Changing a minibinder against a YdhG-like protein

The target is a YdhG-like domain-containing protein from Hyphomonadaceae.

Target sequence: MPLPKAVAGYFDKLEGPMKAVAIRLSEAVYERGPHLKATYAWGQPCWIGNERVVSIMAHARHCNLQLWSGARMAEQYFGRIEGSGKMLRHVKVRSPDEIDDELIDIIDRAIQLDQDAPVRVR

Starting binder sequence: MITEEEFKKKMGISKEEFKEIMVKSGYVKEEKFEEEFEEFIDMLDSLTDEEQLESLKSMVKEAAELN

Backbone model:
Amino acid sequence: MPLPKAVAGYFDKLEGPMKAVAIRLSEAVYERGPHLKATYAWGQPCWIGNERVVSIMAHARHCNLQLWSGARMAEQYFGRIEGSGKMLRHVKVRSPDEIDDELIDIIDRAIQLDQDAPVRVR
Amino acid sequence: MITEEEFKKKMGISKEEFKEIMVKSGYVKEEKFEEEFEEFIDMLDSLTDEEQLESLKSMVKEAAELN
């Protein structure tokens, strides 16, 4: 999948098991939202539809699937969506196996929210 | 809402220093900085562990090294 240079560079610099997880997450995002544009914001890959939809951030022992509409979705997923940000929430992903049907549904819902009521951070 | 003093304590640099680093490195366009900074604050407030904070601090350190 062709990515802008800055975005591809983020993944290329990753090391260890979280690299594979981050790449698999990016593939899942692309499969569910091929219309989304990958860009680079705040040092992390960010996929944009009408507004920001999701971002990926790799950490030492997990990756975050960042959800820019996360606060509006969190109640639907019984603790799977974490954080207490005004809008931004995240799902921790520790292995490829955690990219399951529920995570795919979360991605789909985030995409649908962008179509229906795009996020505004303010 | 995080104050500039609280931001400096968490990130180790002032908002003004952060702006200079992120704009000069090309991570954020200057004309978009204030809007993007509000999103960064929401991101900073969303964190649930130290690994996430360390990743953000490392991103800033890498950006500073490009300057």
């Amino acid at each position: 999948m062709p990515l802008p240079k800055a975005v591809a560079g983020y993944f290329d610099k990753l090391e260890g098991p979280m690299k594979a997880v981050a790449i698999r997450l990016s593939e899942a995002v692309y499969e569910r939202g091929p219309h989304l544009k990958a860009t680079y914001a705040w040092g992390q890959p960010c996929w944009i539809g009408n507004e920001r939809v999701v971002s990926i951030m790799a950490h030492a022992r997990h990756c975050n699937l960042q959800l820019w509409s996360g606060a509006r979705m969190a109640e639907q997923y019984f603790g799977r969506i974490e954080g207490s940000g005004k809008m931004l929430r995240h799902v921790k992903v520790r292995s490829p196996d955690e990219i399951d049907d529920e995570l795919i549904d979360i991605i789909d819902r985030a995409i649908q929210l962008d179509q229906d009521a795009p996020v505004r951070v303010r | 809402m995080i104050t500039e003093e609280e931001f400096k304590k968490k990130m180790g640099i002032s908002k003004e220093e952060f702006k200079e680093i992120m704009v000069k490195s090309g991570y954020v366009k200057e004309e978009k900085f204030e809007e993007e900074f509000e999103e960064f604050i929401d991101m900073l407030d969303s964190l649930t562990d130290e690994e996430q904070l360390e990743s953000l601090k490392s991103m800033v350190k890498e950006a500073a090294e490009l300057n």

None of these binders has been made or tested, so every structure and binding effect is a computed prediction.

Should the starting binder, our first template, receive tryptophan in place of Glu36 and asparagine in place of Thr48, its predicted recognition of the target will deteriorate. In the template, Glu36 lies against the target's Trp42 and forms a salt bridge with Arg52, while Thr48 hydrogen-bonds to the target's His90 and Lys92. The variant has no reliable pose, so its contacts cannot explain the decline.

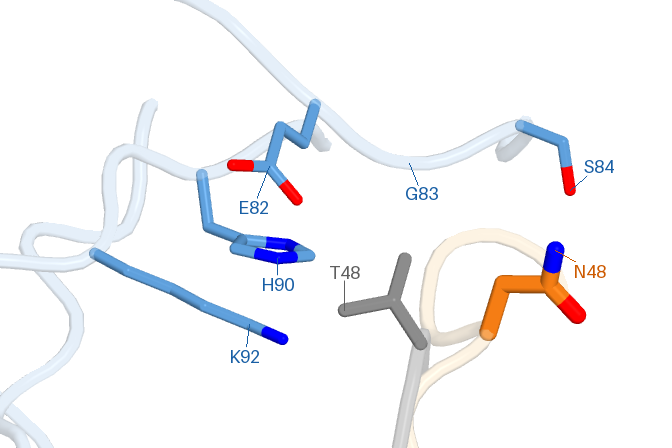
Asparagine in place of Thr48 near the target's His90 and Lys92, with the old side chain gray, the new one orange and target residues blue. Here and below, any dashes link polar atoms that lie close in one sampled model; the discussion ignores those that don't recur across predictions.

The variant with tryptophan in place of Glu39 and lysine in place of Thr48 is predicted to bind about as strongly as the template, which stays. Position 39, in helix 3, trades a salt bridge with the target's Arg52 for packing against Trp68, Met87 and Val119. Lys48 loses the threonine's hydrogen bonds and only grazes the target's Ser84. New nonpolar contact may offset the polar losses.

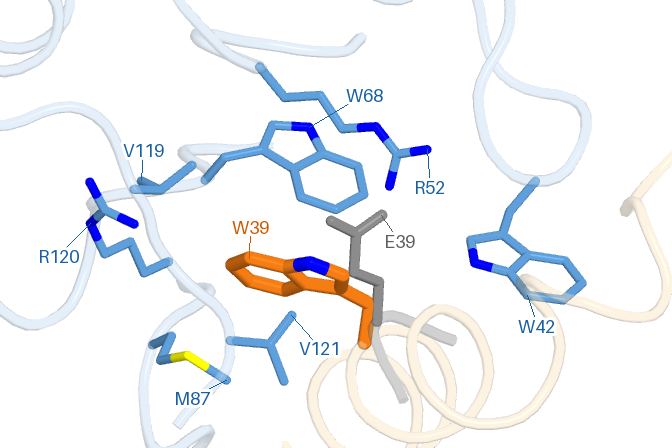
Tryptophan in place of Glu39, with the target's Arg52, Trp68, Met87 and Val119.

When you put leucine in place of Phe40 and methionine in place of Leu56, predicted affinity falls sharply. The original residues rest on the target's Trp42 and Met57, respectively. Both replacements are hydrophobic too, so shape may matter, although no dependable pose shows how.

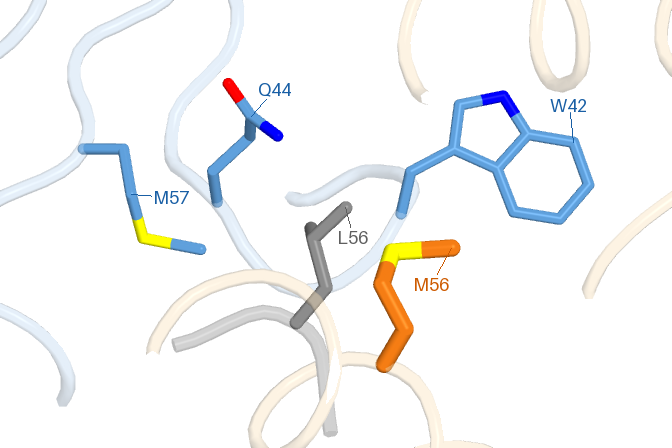
Methionine in place of Leu56, with the target's Trp42, Gln44 and Met57.

When glycine in place of Glu36 and threonine in place of Ser55 enter the template, modelled binding declines. Ser55, in helix 4, normally hydrogen-bonds to the target's His59. Glycine and beta-branched threonine both tend to destabilize helices, a possible cause that the uncertain pose cannot confirm.

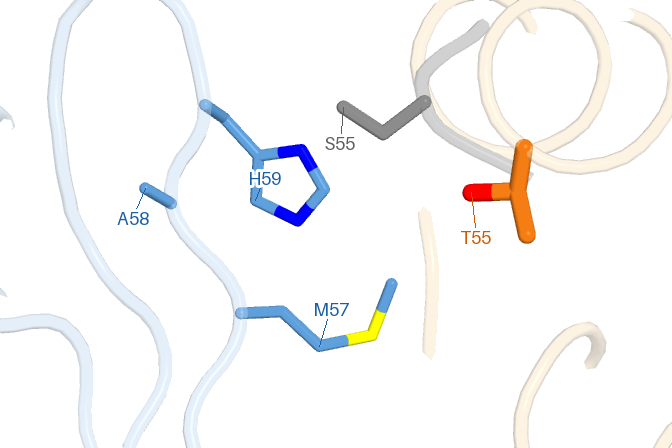
Threonine in place of Ser55, with the target's Met57, Ala58 and His59.

On this prediction, isoleucine in place of Phe33 and threonine in place of Ser46 would make binding much weaker. Both sit in helix 3, where Phe33 has no lasting target contact and Ser46 meets the target's Leu88. The variant cannot be placed with confidence; a disturbed binder fold and crowding at Leu88 are both conceivable.

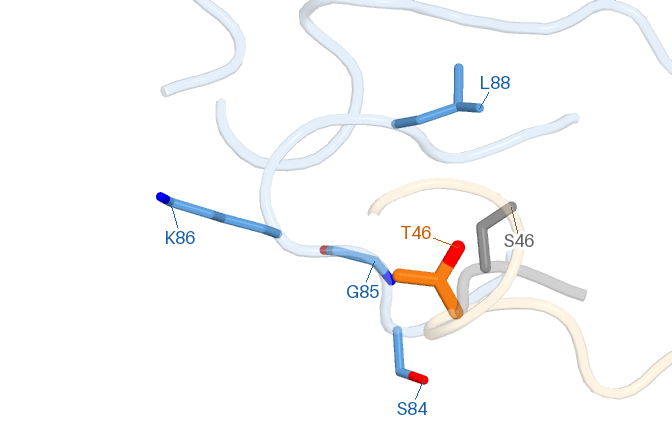
Threonine in place of Ser46, overlaid on the template's pose near the target's Gly85 and Leu88.

In terms of predicted binding, aspartate in place of Glu39 with leucine in place of Phe40 is a large step backward. Aspartate keeps the charge but has less reach toward the target's Arg52, and leucine offers Trp42 no aromatic ring. Again the pose is unresolved. Leu40 recurs in sharply weakened designs, but never alone.

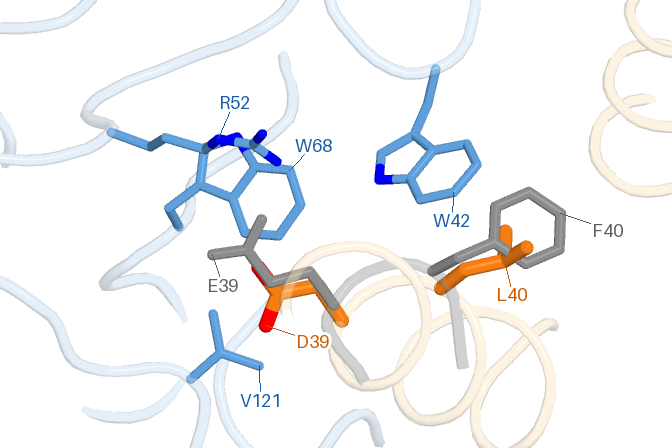
Aspartate in place of Glu39 and leucine in place of Phe40, overlaid on the template's pose near the target's Trp42 and Arg52.

Should valine be put in place of Phe18 and threonine in place of Ser46, computed recognition will deteriorate greatly. Phe18, in helix 2, helps cover the target's Trp42, which the smaller valine may not reach. With no trustworthy pose, and Thr46 already under suspicion, the cause stays open.

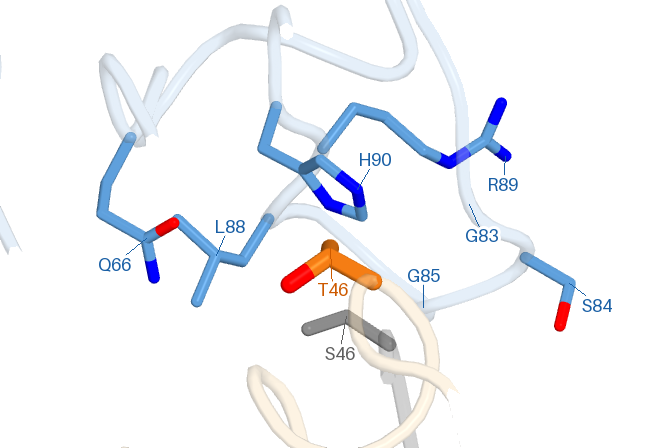
Threonine in place of Ser46, overlaid on the template's pose near the target's Ser84, Leu88 and His90.

The variant with leucine in place of Phe37 and tyrosine in place of Ser55 is predicted to bind less strongly. Phe37 only brushes the target's Trp42, while tyrosine puts a large ring where a small hydroxyl met the target's His59. No settled pose tells us which matters.

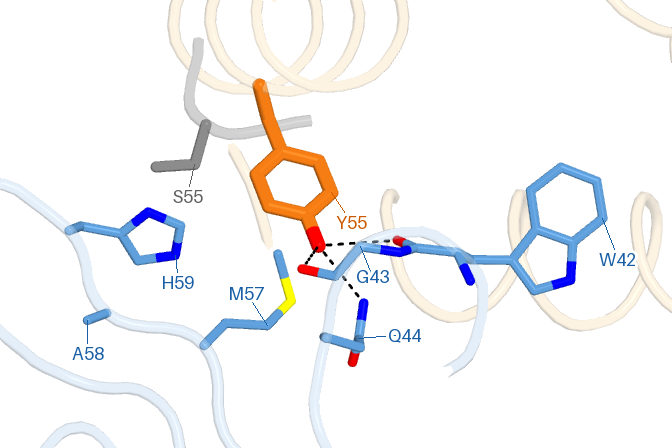
Tyrosine in place of Ser55, with the target's Gln44, Met57 and His59.

When you put serine in place of Glu36 and glutamate in place of Asp45, predicted affinity rises, and this design becomes the template. Ser36 still touches the target's Trp42, and the salt bridge it gives up with Arg52 appears dispensable. Position 45, also in helix 3, goes from grazing the target's Ser84 to a backbone-mediated hydrogen bond with it. The binder's Glu39 and Gln52 gain hydrogen bonds to the target's Trp42 and Asn64, respectively. Neither change can be credited separately.

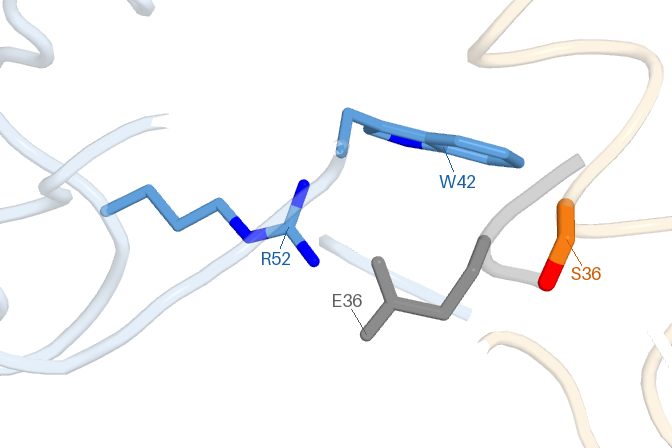
Serine in place of Glu36, with the target's Trp42 and Arg52.

When valine in place of Tyr27 and glutamate in place of Gln52 are introduced, modelled binding improves, and both join the template. Loop residue Tyr27 hardly reached the target's Gly43, whereas Val27 settles against Trp42. Glu52, in helix 4, keeps the glutamine's hydrogen bonds to the target's His62, Asn64 and His90 and now also presses against His62. Its negative charge may suit this histidine-rich patch, though the valine could equally explain the gain.

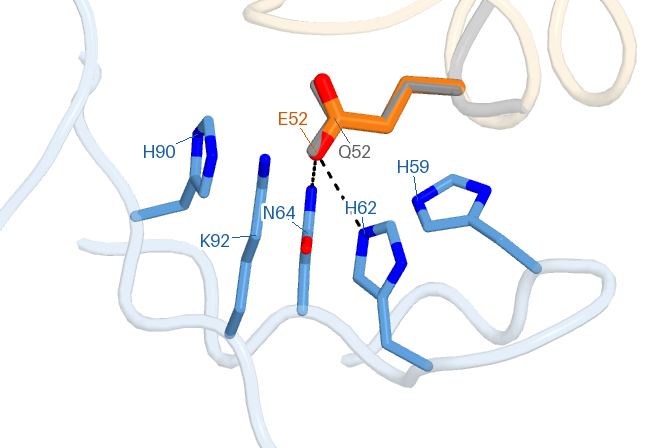
Glutamate in place of Gln52, with the target's His59, His62, Asn64 and His90.

On this prediction, tyrosine in place of Glu52 and alanine in place of Ser55 would make binding far weaker. Tyr52 abandons the target's His62, Asn64 and His90 for a hydrogen bond to Gln44 and contact with Met57 and Gln66. Ala55 touches the target's Met57 but lacks the hydroxyl that bonded to His59. The new contacts seem a poor exchange for that polar network.

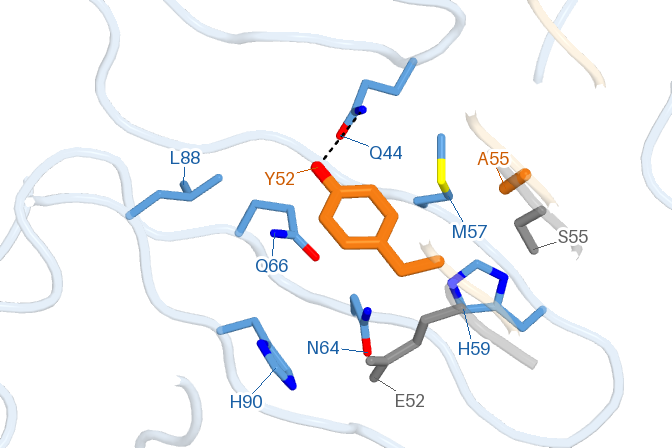
Tyrosine in place of Glu52 and alanine in place of Ser55, with the target's Gln44, Met57, His59 and Gln66.

For predicted binding, valine in place of Met22 with valine in place of Phe40 is a step backward. Both original residues, from helices 2 and 3, lie against the target's Trp42. Val40 keeps contact, but Val22 scarcely reaches it. The smaller side chains probably cover the broad indole ring less well.

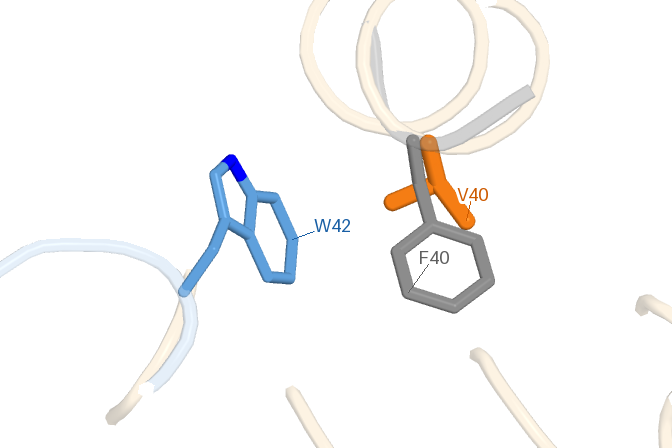
Valine in place of Phe40, with the target's Trp42.

Should serine be put in place of Asp49 and asparagine in place of Glu52, predicted recognition will deteriorate sharply. Loop position 49 loses its salt bridge to the target's Lys92. The shorter Asn52 hydrogen-bonds to the target's His59 and Asn64 but no longer to His62 or His90. Lost negative charge and lost reach may both contribute.

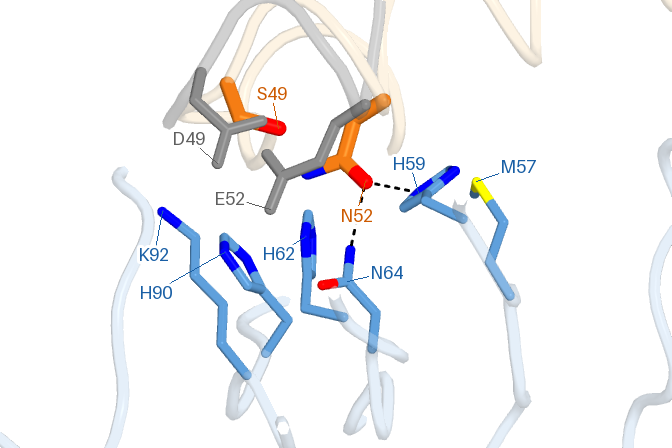
Asparagine in place of Glu52 and serine in place of Asp49, with the target's His59, Asn64, His90 and Lys92.

The variant with tyrosine in place of Phe18 and tyrosine in place of Glu52 is expected to bind far less strongly. Tyr18 makes only glancing contact with the target's Trp42, and the binder's Met22, Val27 and Val28 lose their hold on that ring. Tyr52 bonds to the target's Gln66 instead of the glutamate's partners. Both ends of the interface are thus disturbed.

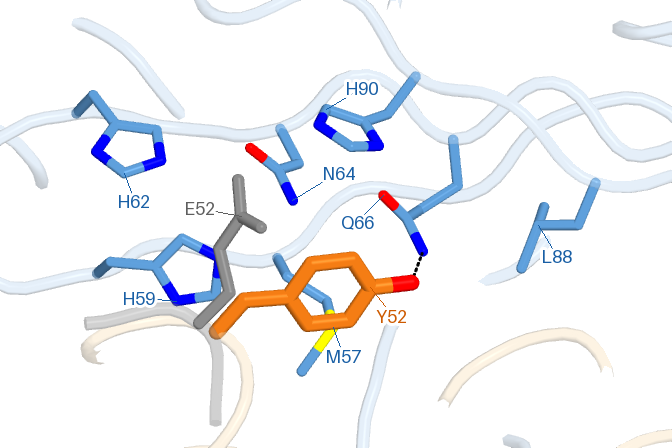
Tyrosine in place of Glu52, with the target's Met57, His59, Gln66 and His90.

When you put leucine in place of Glu51 and threonine in place of Glu52, computed affinity drops steeply. Leu51 still lies against the target's Arg61 and His62, but cannot reproduce the glutamate's hydrogen bonds to them or its salt bridge with Arg61. Thr52, like asparagine, bonds to the target's His59 and Asn64 and misses His62 and His90. Nonpolar contact seems insufficient on this polar surface.

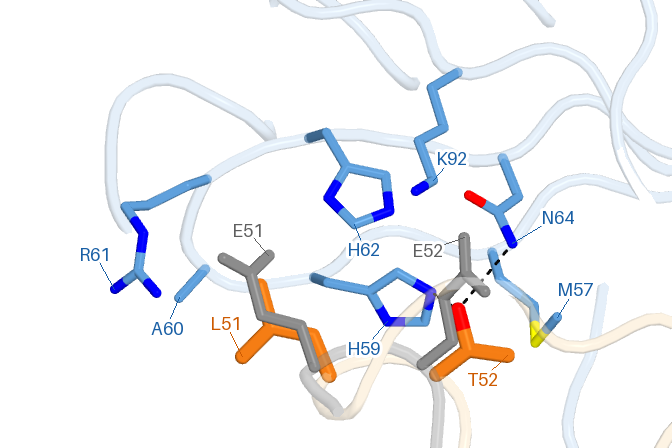
Threonine in place of Glu52 and leucine in place of Glu51, with the target's His59, Arg61, His62 and Asn64.

When lysine in place of Glu39 and glutamine in place of Glu52 enter the template, modelled binding declines greatly. Lys39 loses the hydrogen bond to the target's Trp42 and sets a positive charge beside Arg52, its former salt-bridge partner. Gln52 keeps its bonds to the target's His62 and His90 but not Asn64. Since earlier templates carried glutamine here, charge repulsion is a plausible main cause, though it is not isolated.

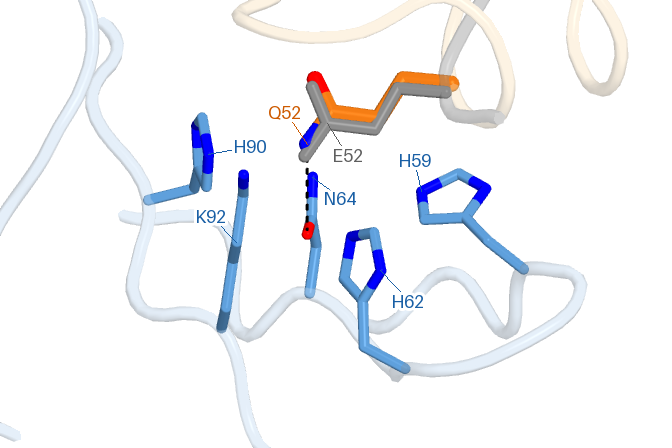
Glutamine in place of Glu52, with the target's His62, Asn64 and His90.

On this prediction, valine in place of Phe18 and lysine in place of Met59 would make binding much weaker. Both original residues contact the target's Trp42. Val18 makes no consistent contact, and Lys59, in helix 4, lies against the target's Tyr10 and Gly43 instead. The binder's Val27 and Val28 also leave Trp42, suggesting that the hydrophobic cluster loosens as a unit.

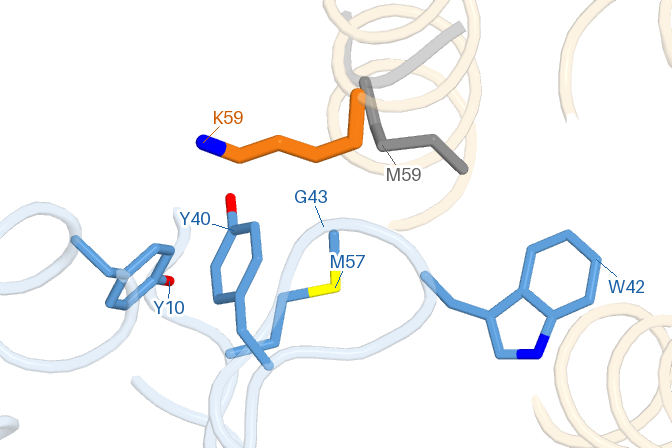
Lysine in place of Met59, with the target's Tyr10, Trp42 and Gly43.

In terms of predicted binding, serine in place of Thr48 with aspartate in place of Glu52 is a major setback. Ser48 preserves the hydrogen bonds to the target's His90 and Lys92 but loses packing against Glu82 and His90. Asp52 bonds to the target's His59, His62 and Asn64 yet misses His90, and the binder's Glu51 loses contact with Ala60 and its hydrogen bond to the Arg61 backbone. Charge without glutamate's length may not be enough.

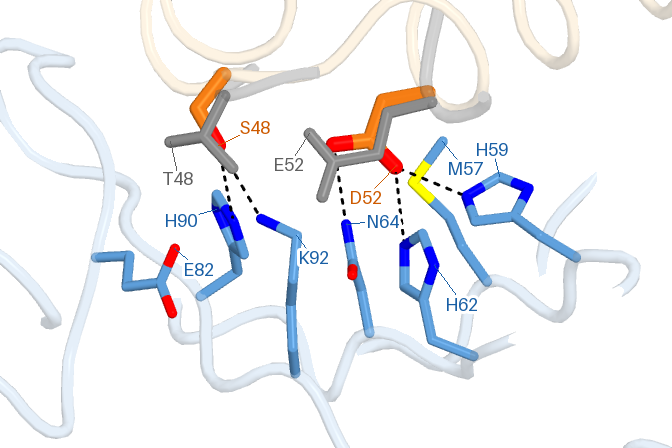
Aspartate in place of Glu52 and serine in place of Thr48, with the target's His62, Asn64, Glu82 and His90.

Should tyrosine be put in place of Asp42 and phenylalanine in place of Met59, predicted recognition will improve, and both changes are kept. In helix 3, Asp42 hydrogen-bonded to the target's backbone at Lys86, Met87 and Leu88. Tyr42 instead lies against the target's Trp68, Met87 and Val121 and bonds to the Val121 backbone. Phe59 keeps contact with the target's Trp42 and adds Gly43. Both rings plausibly bury more nonpolar surface, though their shares are unknown.

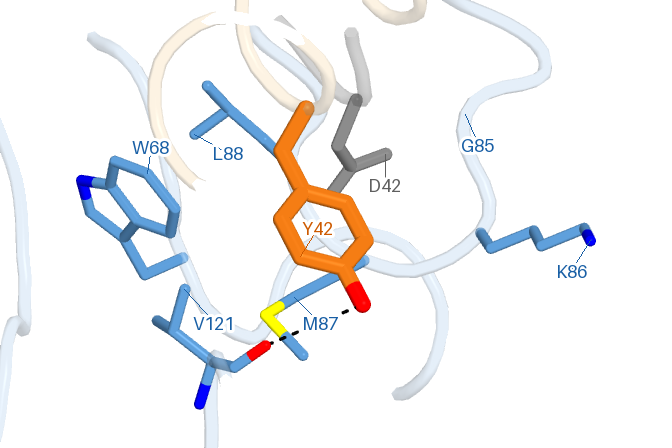
Tyrosine in place of Asp42, with the target's Trp68, Met87 and Val121.

This design is the best overall. It carries Val27, Ser36, Tyr42, Glu45, Glu52 and Phe59, and is predicted to bind far better than the starting binder, with a confidently modelled interface.

Final binder sequence: MITEEEFKKKMGISKEEFKEIMVKSGVVKEEKFEESFEEFIYMLESLTDEEELESLKSFVKEAAELN

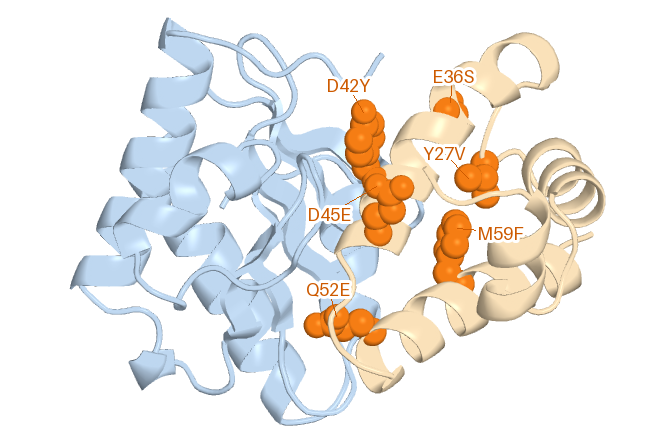
The final complex, with the target pale blue, the binder pale orange and side chains that differ from the start as orange spheres.

The predictions favor a hydrophobic enclosure for the target's Trp42, built from the binder's Phe18, Met22, Val27, Val28, Phe40, Met43 and Phe59, with a small serine at 36. They also favor an aromatic side chain at binder position 42, facing the target's Trp68, Met87 and Val121, and retaining Leu56 against Met57.

On the polar side, they favor binder glutamates at 39 for the target's Arg52, at 51 for Arg61 and His62, and at 52 for His62, Asn64 and His90. The binder's Asp49 suits the target's Lys92, Thr48 suits His90 and Lys92, and serines at 46 and 55 suit Leu88 and His59.

They disfavor smaller side chains at binder positions 18, 22 and 40, tyrosine at 18, lysine at 39 or 59, threonine at 46, and shorter or bulkier replacements for Glu52. Because every design paired its changes, each preference for an individual residue remains an inference.